# Reshaping a minibinder against a Penicillium BTB domain protein

The target was a BTB domain-containing protein from Penicillium, or possibly one domain of it: MPTQISLLVYKGVPVDFSKYRHTALHALYSDGQYDWLHAVGAHPFFKFQKDSENPMSEEPIAWIPVCTAPDSVTKANIILAYTCTSVRNSNSDRDWNCQNWVGDALTELVKIGCLTKEERAVAIGKMVETILEAELEDDVMF

The starting design was a 93-residue minibinder: GLSIEELKKIIVKIIKIIVKIIRKIIKILKKKIKEIKKSDDLSVDELLNAARKRRQFIKRRARLMRIARLLDPNVKFSAADEADNAKDLKELQ

Here is the predicted structure of the unmutated complex.
Amino acid sequence: MPTQISLLVYKGVPVDFSKYRHTALHALYSDGQYDWLHAVGAHPFFKFQKDSENPMSEEPIAWIPVCTAPDSVTKANIILAYTCTSVRNSNSDRDWNCQNWVGDALTELVKIGCLTKEERAVAIGKMVETILEAELEDDVMF
Amino acid sequence: GLSIEELKKIIVKIIKIIVKIIRKIIKILKKKIKEIKKSDDLSVDELLNAARKRRQFIKRRARLMRIARLLDPNVKFSAADEADNAKDLKELQ
Repeated sequence: MPTQISLLVYKGVPVDFSKYRHTALHALYSDGQYDWLHAVGAHPFFKFQKDSENPMSEEPIAWIPVCTAPDSVTKANIILAYTCTSVRNSNSDRDWNCQNWVGDALTELVKIGCLTKEERAVAIGKMVETILEAELEDDVMF
Repeated sequence: GLSIEELKKIIVKIIKIIVKIIRKIIKILKKKIKEIKKSDDLSVDELLNAARKRRQFIKRRARLMRIARLLDPNVKFSAADEADNAKDLKELQ
């Protein structure tokens, strides 16, 4: 079976505000193995992390199908793409977080032909809609 | 000065103007979201910002319409404003 890529969204911690909703990619490979792929930590100490089991304390609130990789795209190609995806720790990117990392990783997967720009846009659109279902910090503070 | 009832009527008139402006802002944001989604280089930040603002304005309009009804139970908003408010709130759920 070809590799299946999904986008996961988790309830925010410590408070379920949109900006705290964690996001990750899930890859179910053709050999039946699977990975969770995400940027973990906080500015300026974000790092890429790959996990063989759900790394979060709770189940994701959304499993968004992203794509089925073409047969021509190997497991090794996919692993290289998301492991080479940059993690930003510069002071100028204090607002950059795991949500941006998913967008960046999907860009790398488009470059190798794993999915199309259109499939990436649909997935990010669904991710953003899910993220914004949480309370906005401004609504609570206003 | 003005009486309390006169002040309520002025506030309701201002709210109705603001609701019309918000309706236009929401339409502009809907167009911007469509443009961002069609971009070759779709940005998570741009989409989040536009979508967040649209949600905020939808909530502000609903709150203002509710305040206007508390101040004047007979207040009338246009059919378009009522329909757009109901549709937009349903989409947020």

The site was mostly helical, with a hydrophobic strip formed by target Ala121, Ile124, Met127, Val128, Ile131 and Leu132. The binder covered it with Leu42, in a loop, and with Val44, Leu47, Leu48, Arg52 and Arg55 from its second helix. Binder Asp45 hydrogen-bonded to target Asn100, and the backbone of Leu42 to target Arg120.

All structures and binding outcomes here were predicted by computer rather than measured. Each mutant carried replacements made in the best design so far.

1. L42D and R55W replaced the loop leucine lying against target Ala121 and Ile124, and an arginine resting on target Leu132. Carrying both, the binder was predicted to bind far worse than the starting design. It could not be placed reliably, perhaps because aspartate is costly to bury against hydrophobic side chains.

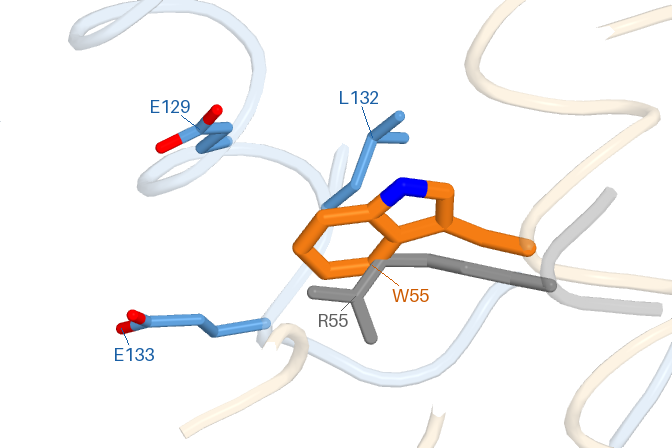
R55W is shown with the old side chain gray, the new one orange, and target Glu129, Leu132 and Glu133 blue. The close-ups each come from a single predicted structure, whose polar contacts are dashed; the text goes by what most predictions agree on, which may be fewer bonds.

2. D40Y changed a loop residue that grazed target Lys117, and R55A shortened the arginine on target Leu132. In terms of predicted binding, this was a large step backward. No dependable arrangement emerged, though alanine would probably leave more of Leu132 uncovered.

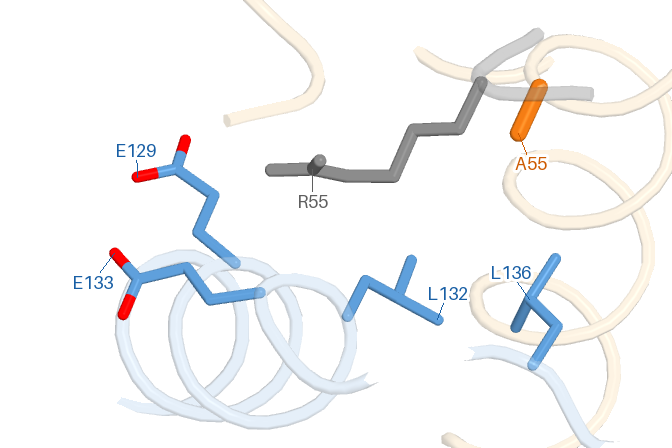
R55A is shown with target Glu129, Leu132, Glu133 and Leu136.

3. V44N and L48F altered the second helix, where Val44 met target Ile124 and Met127, and Leu48 met Val128, Ile131 and Leu132. When binding was modelled, the result was a heavy loss. The binder's position was uncertain, and either a buried polar amide or a crowded ring could have been responsible.

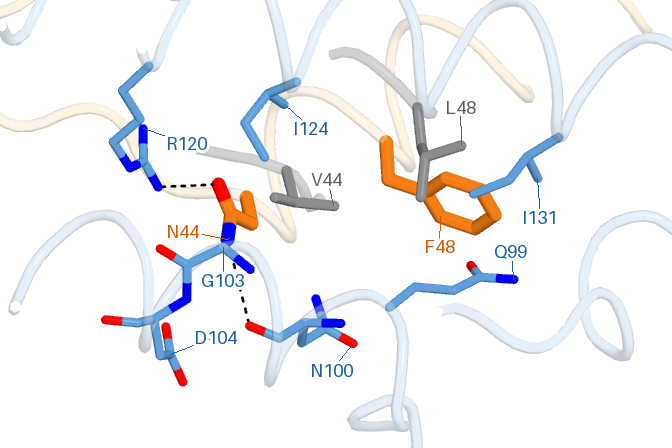
V44N and L48F appear with target residues including Gln99, Asn100, Ile124 and Ile131.

4. V44L lengthened the valine on target Ile124 and Met127, while A51Y enlarged an alanine just within reach of target Val128 and Leu132. Following these replacements, the binder was expected to bind much less tightly. Its contacts could not be trusted, but tyrosine may have needed more room than position 51 offered.

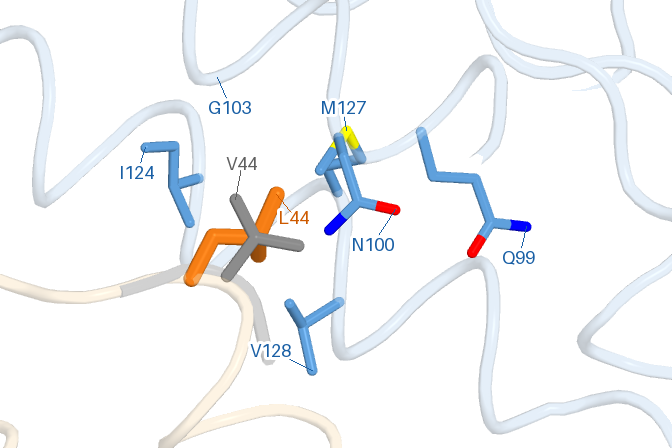
V44L appears with target residues including Ile124, Met127 and Val128.

5. D40N neutralized the aspartate near target Lys117, and R52N replaced an arginine lying across target Leu132 and Leu136. With this pair, the binder was predicted to bind worse, and its placement was unclear. Asparagine lacks arginine's long hydrocarbon stem, which may have helped cover those leucines.

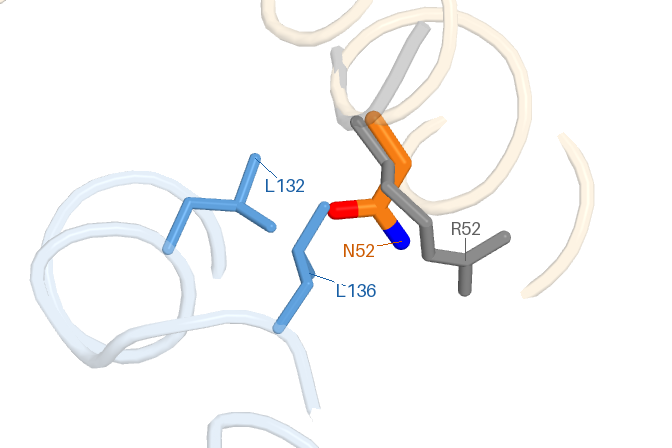
R52N is shown beside target Leu132 and Leu136.

6. L42R and V44Y changed residues that shared target Ile124, with Leu42 also touching Ala121 and Val44 touching Met127. For computed binding, this was a major setback. No clear complex formed, possibly because a charge and a hydroxyl were brought to a surface with little to offer either.

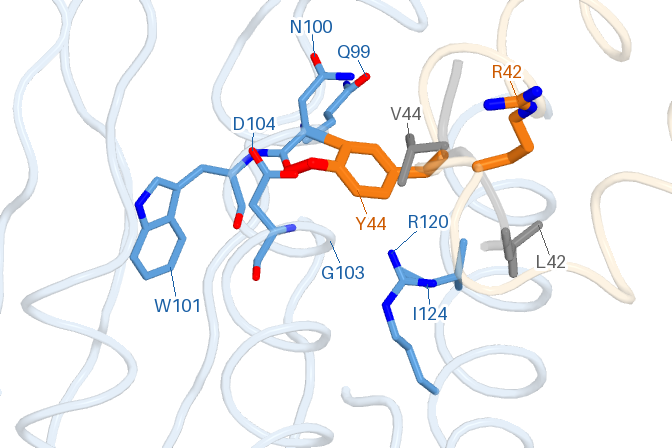
L42R and V44Y appear with target residues including Gln99, Asn100, Arg120 and Ile124.

7. V44F replaced the same valine on target Ile124 and Met127, and K53L changed a second-helix lysine with no lasting target contact. Modelled binding showed a gain, and this mutant became the best design so far. Phe44 kept the valine's partners and added target Gln99, Asn100, Val128 and Ile131, while Leu53 stayed off the interface. The ring probably filled space that valine left open, although neither replacement was tested alone.

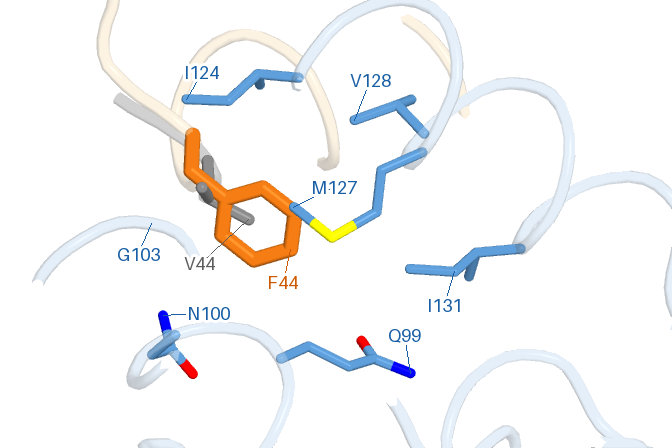
V44F appears with target residues including Gln99, Asn100, Ile124, Met127, Val128 and Ile131.

8. L42D again replaced the leucine on target Ala121 and Ile124, now alongside R60W, at an arginine that brushed target Phe142. After these changes, the binder was expected to hold far more weakly than mutant 7. It had no reliable placement, suggesting that Phe44 could not offset a charge at position 42, though the tryptophan may also have hurt.

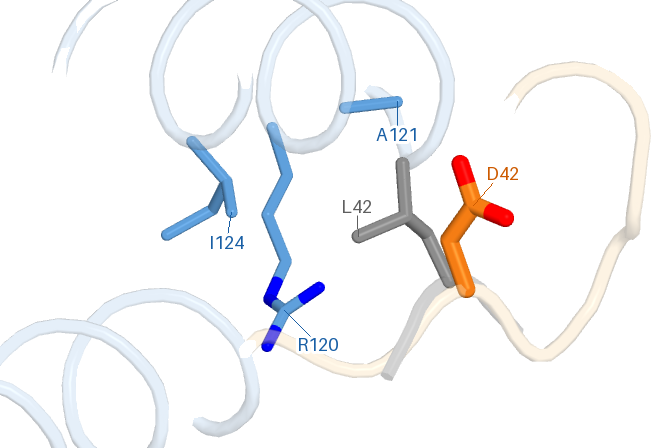
L42D is shown with target Arg120, Ala121 and Ile124.

9. L47Q and L48I changed neighboring leucines that both touched target Val128, with Leu48 also reaching Leu132. Carrying them, the binder was predicted to bind much worse. Its position was unresolved, but glutamine's polarity and isoleucine's branching near the backbone could each have disturbed the fit around Val128.

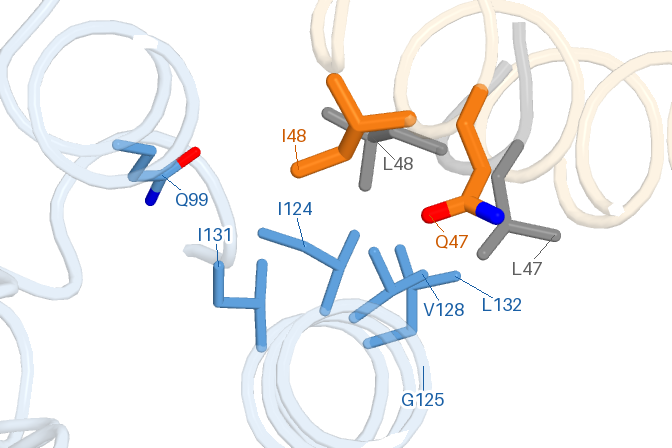
L47Q and L48I appear with target residues including Val128, Ile131 and Leu132.

10. K37L, in the first helix, and L53G, in the second, replaced residues that had no consistent contact with the target. In terms of predicted binding, this was a large improvement, and both were carried forward with Phe44. The binder shifted, setting Leu37 against target Ala121 and Ile124. The backbones of Leu37, Ser39 and Asp40 now hydrogen-bonded to target Arg120, and that of Lys38 to target Lys117. In exchange, Leu42 gave up its bond to Arg120 and its contact with Ala121, and Phe44 left target Ile131. Leucine plausibly anchored the end of the first helix on the strip, though Gly53 may have helped the binder adjust.

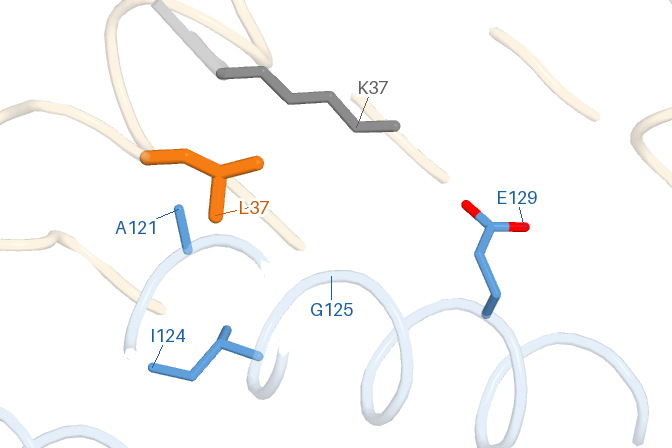
K37L is shown with target Ala121, Ile124, Gly125 and Glu129.

11. A51W enlarged the alanine skimming target Val128, Glu129 and Leu132, and R52L removed an arginine that touched target Leu132 and formed a salt bridge with Glu135. The computed result for binding was a steep loss relative to mutant 10. No trustworthy complex emerged, and crowding by tryptophan or the missing charge pair could explain why.

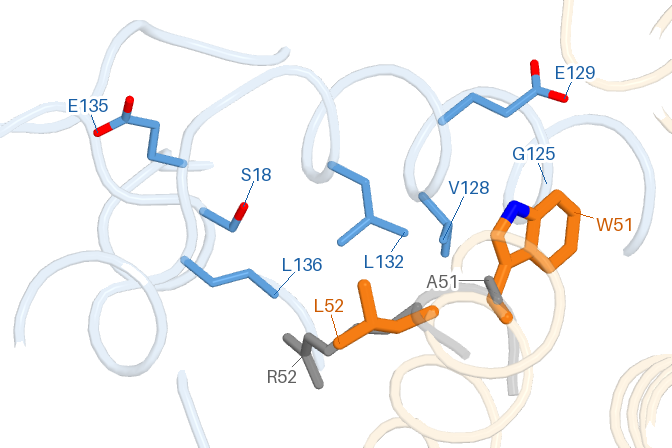
A51W and R52L appear with target residues including Val128, Glu129, Leu132 and Glu135.

12. R52Y replaced that same partner of target Leu132 and Glu135, and R60Y changed an arginine now clear of the interface. Following both, the binder was expected to bind far less tightly. Tyr52 lay against target Leu132 and Leu136 without a salt bridge, and binder Lys38 lost its bond to target Lys117. Hydrophobic contact seemed a poor substitute for these polar links.

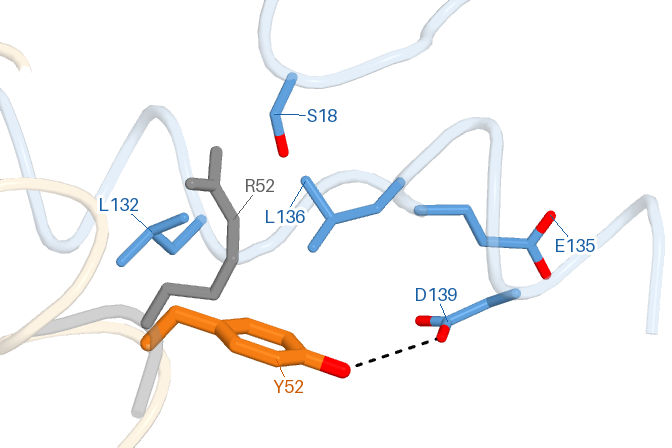
R52Y appears with target residues including Leu132, Glu135 and Leu136.

13. I11L changed a first-helix residue outside the interface, and L37R replaced the leucine on target Ala121 and Ile124. With these, the binder was predicted to bind worse than the best design so far. Arg37 formed a salt bridge with target Glu129, and the binder shifted, restoring earlier contacts of Leu42 and Phe44 but losing the backbone bonds from residues 37 to 40. The new charge pair apparently did not repay that loss.

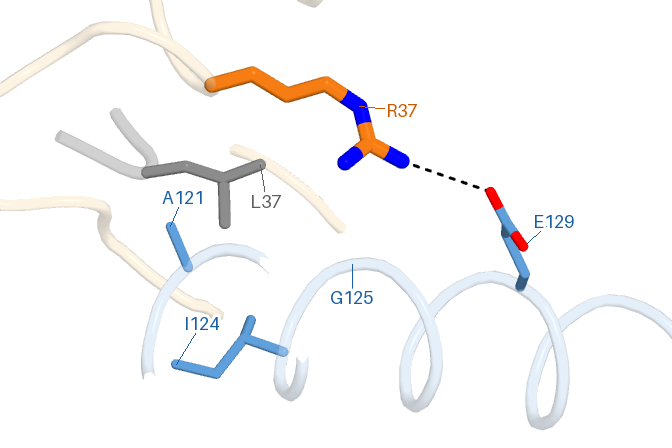
L37R is shown with target Ala121, Ile124, Gly125 and Glu129.

14. L42M replaced a leucine now against target Arg120 and Ile124, and R52K the arginine on target Leu132 and Glu135. For modelled binding, this was a step backward. Met42 kept only Ile124 and Lys52 only Leu132. Binder Lys38 also lost its bond to target Lys117, and Arg55 its salt bridge with target Glu129. Side-chain shape and reach therefore seemed to matter even when charge and hydrophobicity were preserved.

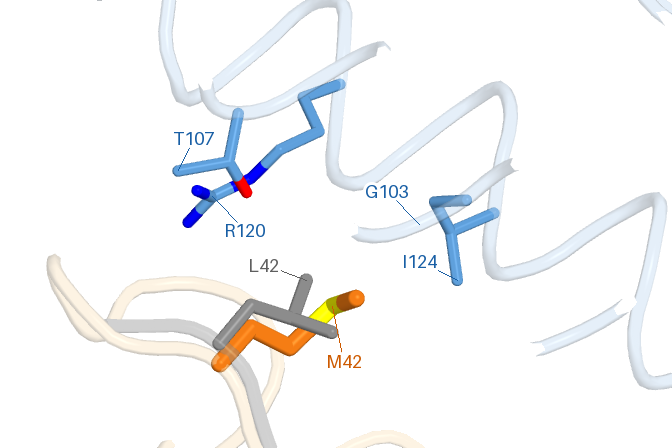
L42M is shown with target Gly103, Thr107, Arg120 and Ile124.

15. L42D changed the leucine on target Arg120 and Ile124, while R55H replaced the arginine that paired with target Glu129 and touched Leu132. When binding was computed, the result was a large loss, with no well-defined complex. Aspartate probably suited Ile124 poorly, and the shorter, mostly neutral histidine was unlikely to keep the salt bridge.

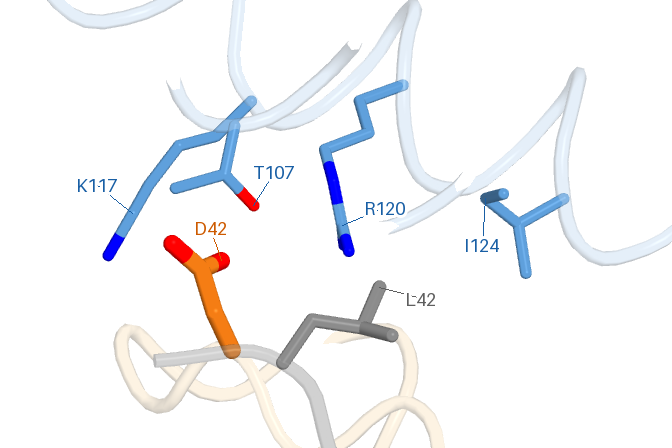
L42D is shown with target Thr107, Lys117, Arg120 and Ile124.

16. D40P replaced the aspartate that paired with target Lys117 and bonded through its backbone to Arg120, and L47R replaced a leucine on target Val128. Afterward, the binder was expected to hold much less tightly. Its placement was doubtful, perhaps because proline constrained the loop or arginine put a charge on the hydrophobic strip.

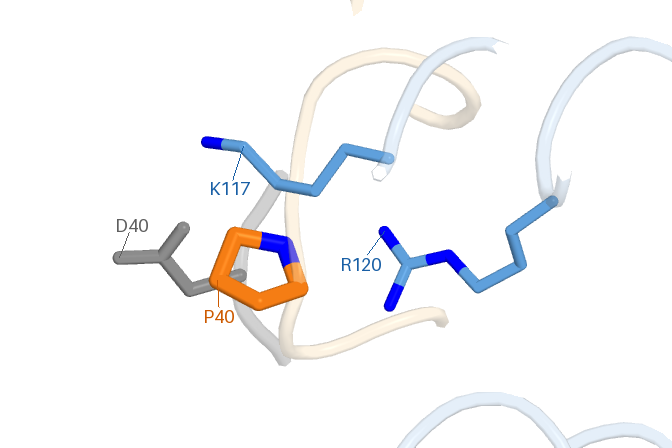
D40P is overlaid on the earlier design's pose, beside target Lys117 and Arg120.

17. L37K and F44V restored starting residues where Leu37 touched target Ala121 and Ile124, and Phe44 touched Gln99, Asn100, Met127 and Val128. Carrying both, the binder was predicted to bind worse. Lys37 only grazed Ala121, Val44 returned to Ile124 and Met127, and the loop resumed its original bonding. Since Gly53 remained, glycine alone appeared insufficient to hold the newer arrangement.

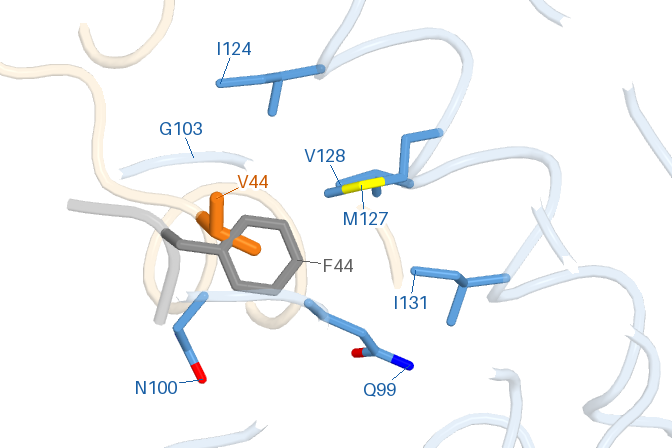
F44V appears with target residues including Gln99, Asn100, Ile124, Met127 and Val128.

18. K38Q changed the lysine whose backbone bonded to target Lys117, and R54Q an arginine in marginal contact with target Glu129. In terms of predicted binding, this was a long step backward. Gln38 kept the backbone bond and Gln54 had no stable partner, while binder Arg52 lost its hold on target Leu132 and Glu135. The local contacts do not explain that, though less positive charge may have weakened attraction to this acidic stretch.

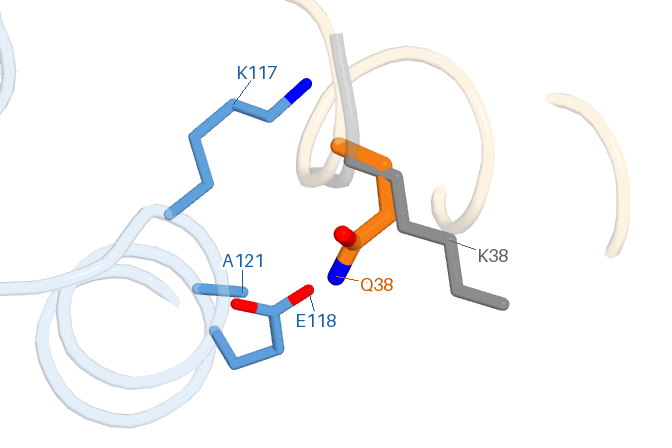
K38Q is shown with target Lys117, Glu118 and Ala121.

19. L37K replaced the leucine on target Ala121 and Ile124, and L47P the leucine on target Val128. Modelled binding showed a severe loss, and the binder could not be positioned with confidence. Besides removing hydrophobic contacts, the pair may have distorted the second helix, since proline cannot donate a backbone hydrogen bond.

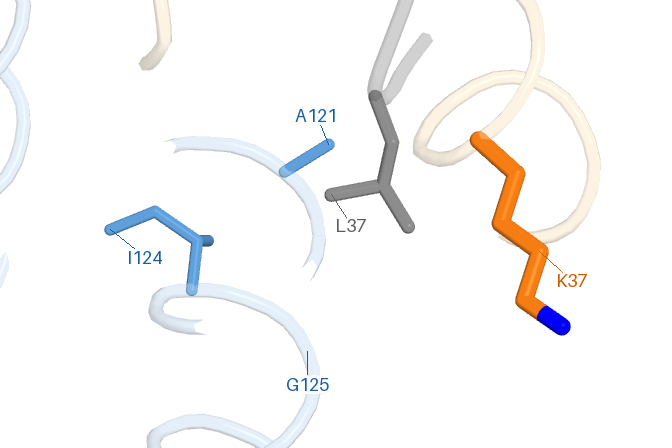
L37K is shown with target Ala121, Ile124 and Gly125.

The best design overall was mutant 10, predicted to bind far better than the start, with a confidently modelled interface. It differed from the start by K37L, V44F and K53G: GLSIEELKKIIVKIIKIIVKIIRKIIKILKKKIKEILKSDDLSFDELLNAARGRRQFIKRRARLMRIARLLDPNVKFSAADEADNAKDLKELQ

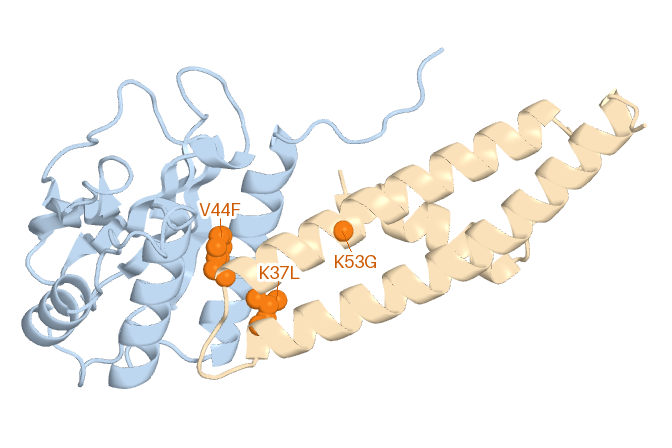
The final complex is shown with the target pale blue, the binder pale orange, and side chains that differ from the start as orange spheres.

For this target, the predictions favor hydrophobic cover along the strip from Ala121 to Leu132. On the binder, that means leucines at 37 and 42 around target Ile124, phenylalanine at 44 reaching target Gln99, Asn100, Met127 and Val128, and leucines at 47 and 48 over target Val128 and Leu132. They also favor polar links around the edges: backbone bonds from binder residues 37 to 40 to target Lys117 and Arg120, binder Asp40 and Asp45 facing target Lys117 and Asn100, and arginines at 52 and 55 that rest on target Leu132 while pairing with Glu135 and Glu129, respectively.

The predictions argue against charged or polar side chains at binder positions 37, 42 and 47, large rings at 51, proline at 40 or 47, and giving up Arg52 or Arg55. Because replacements always came in pairs, each of these preferences is an inference, firmest where several mutants agreed.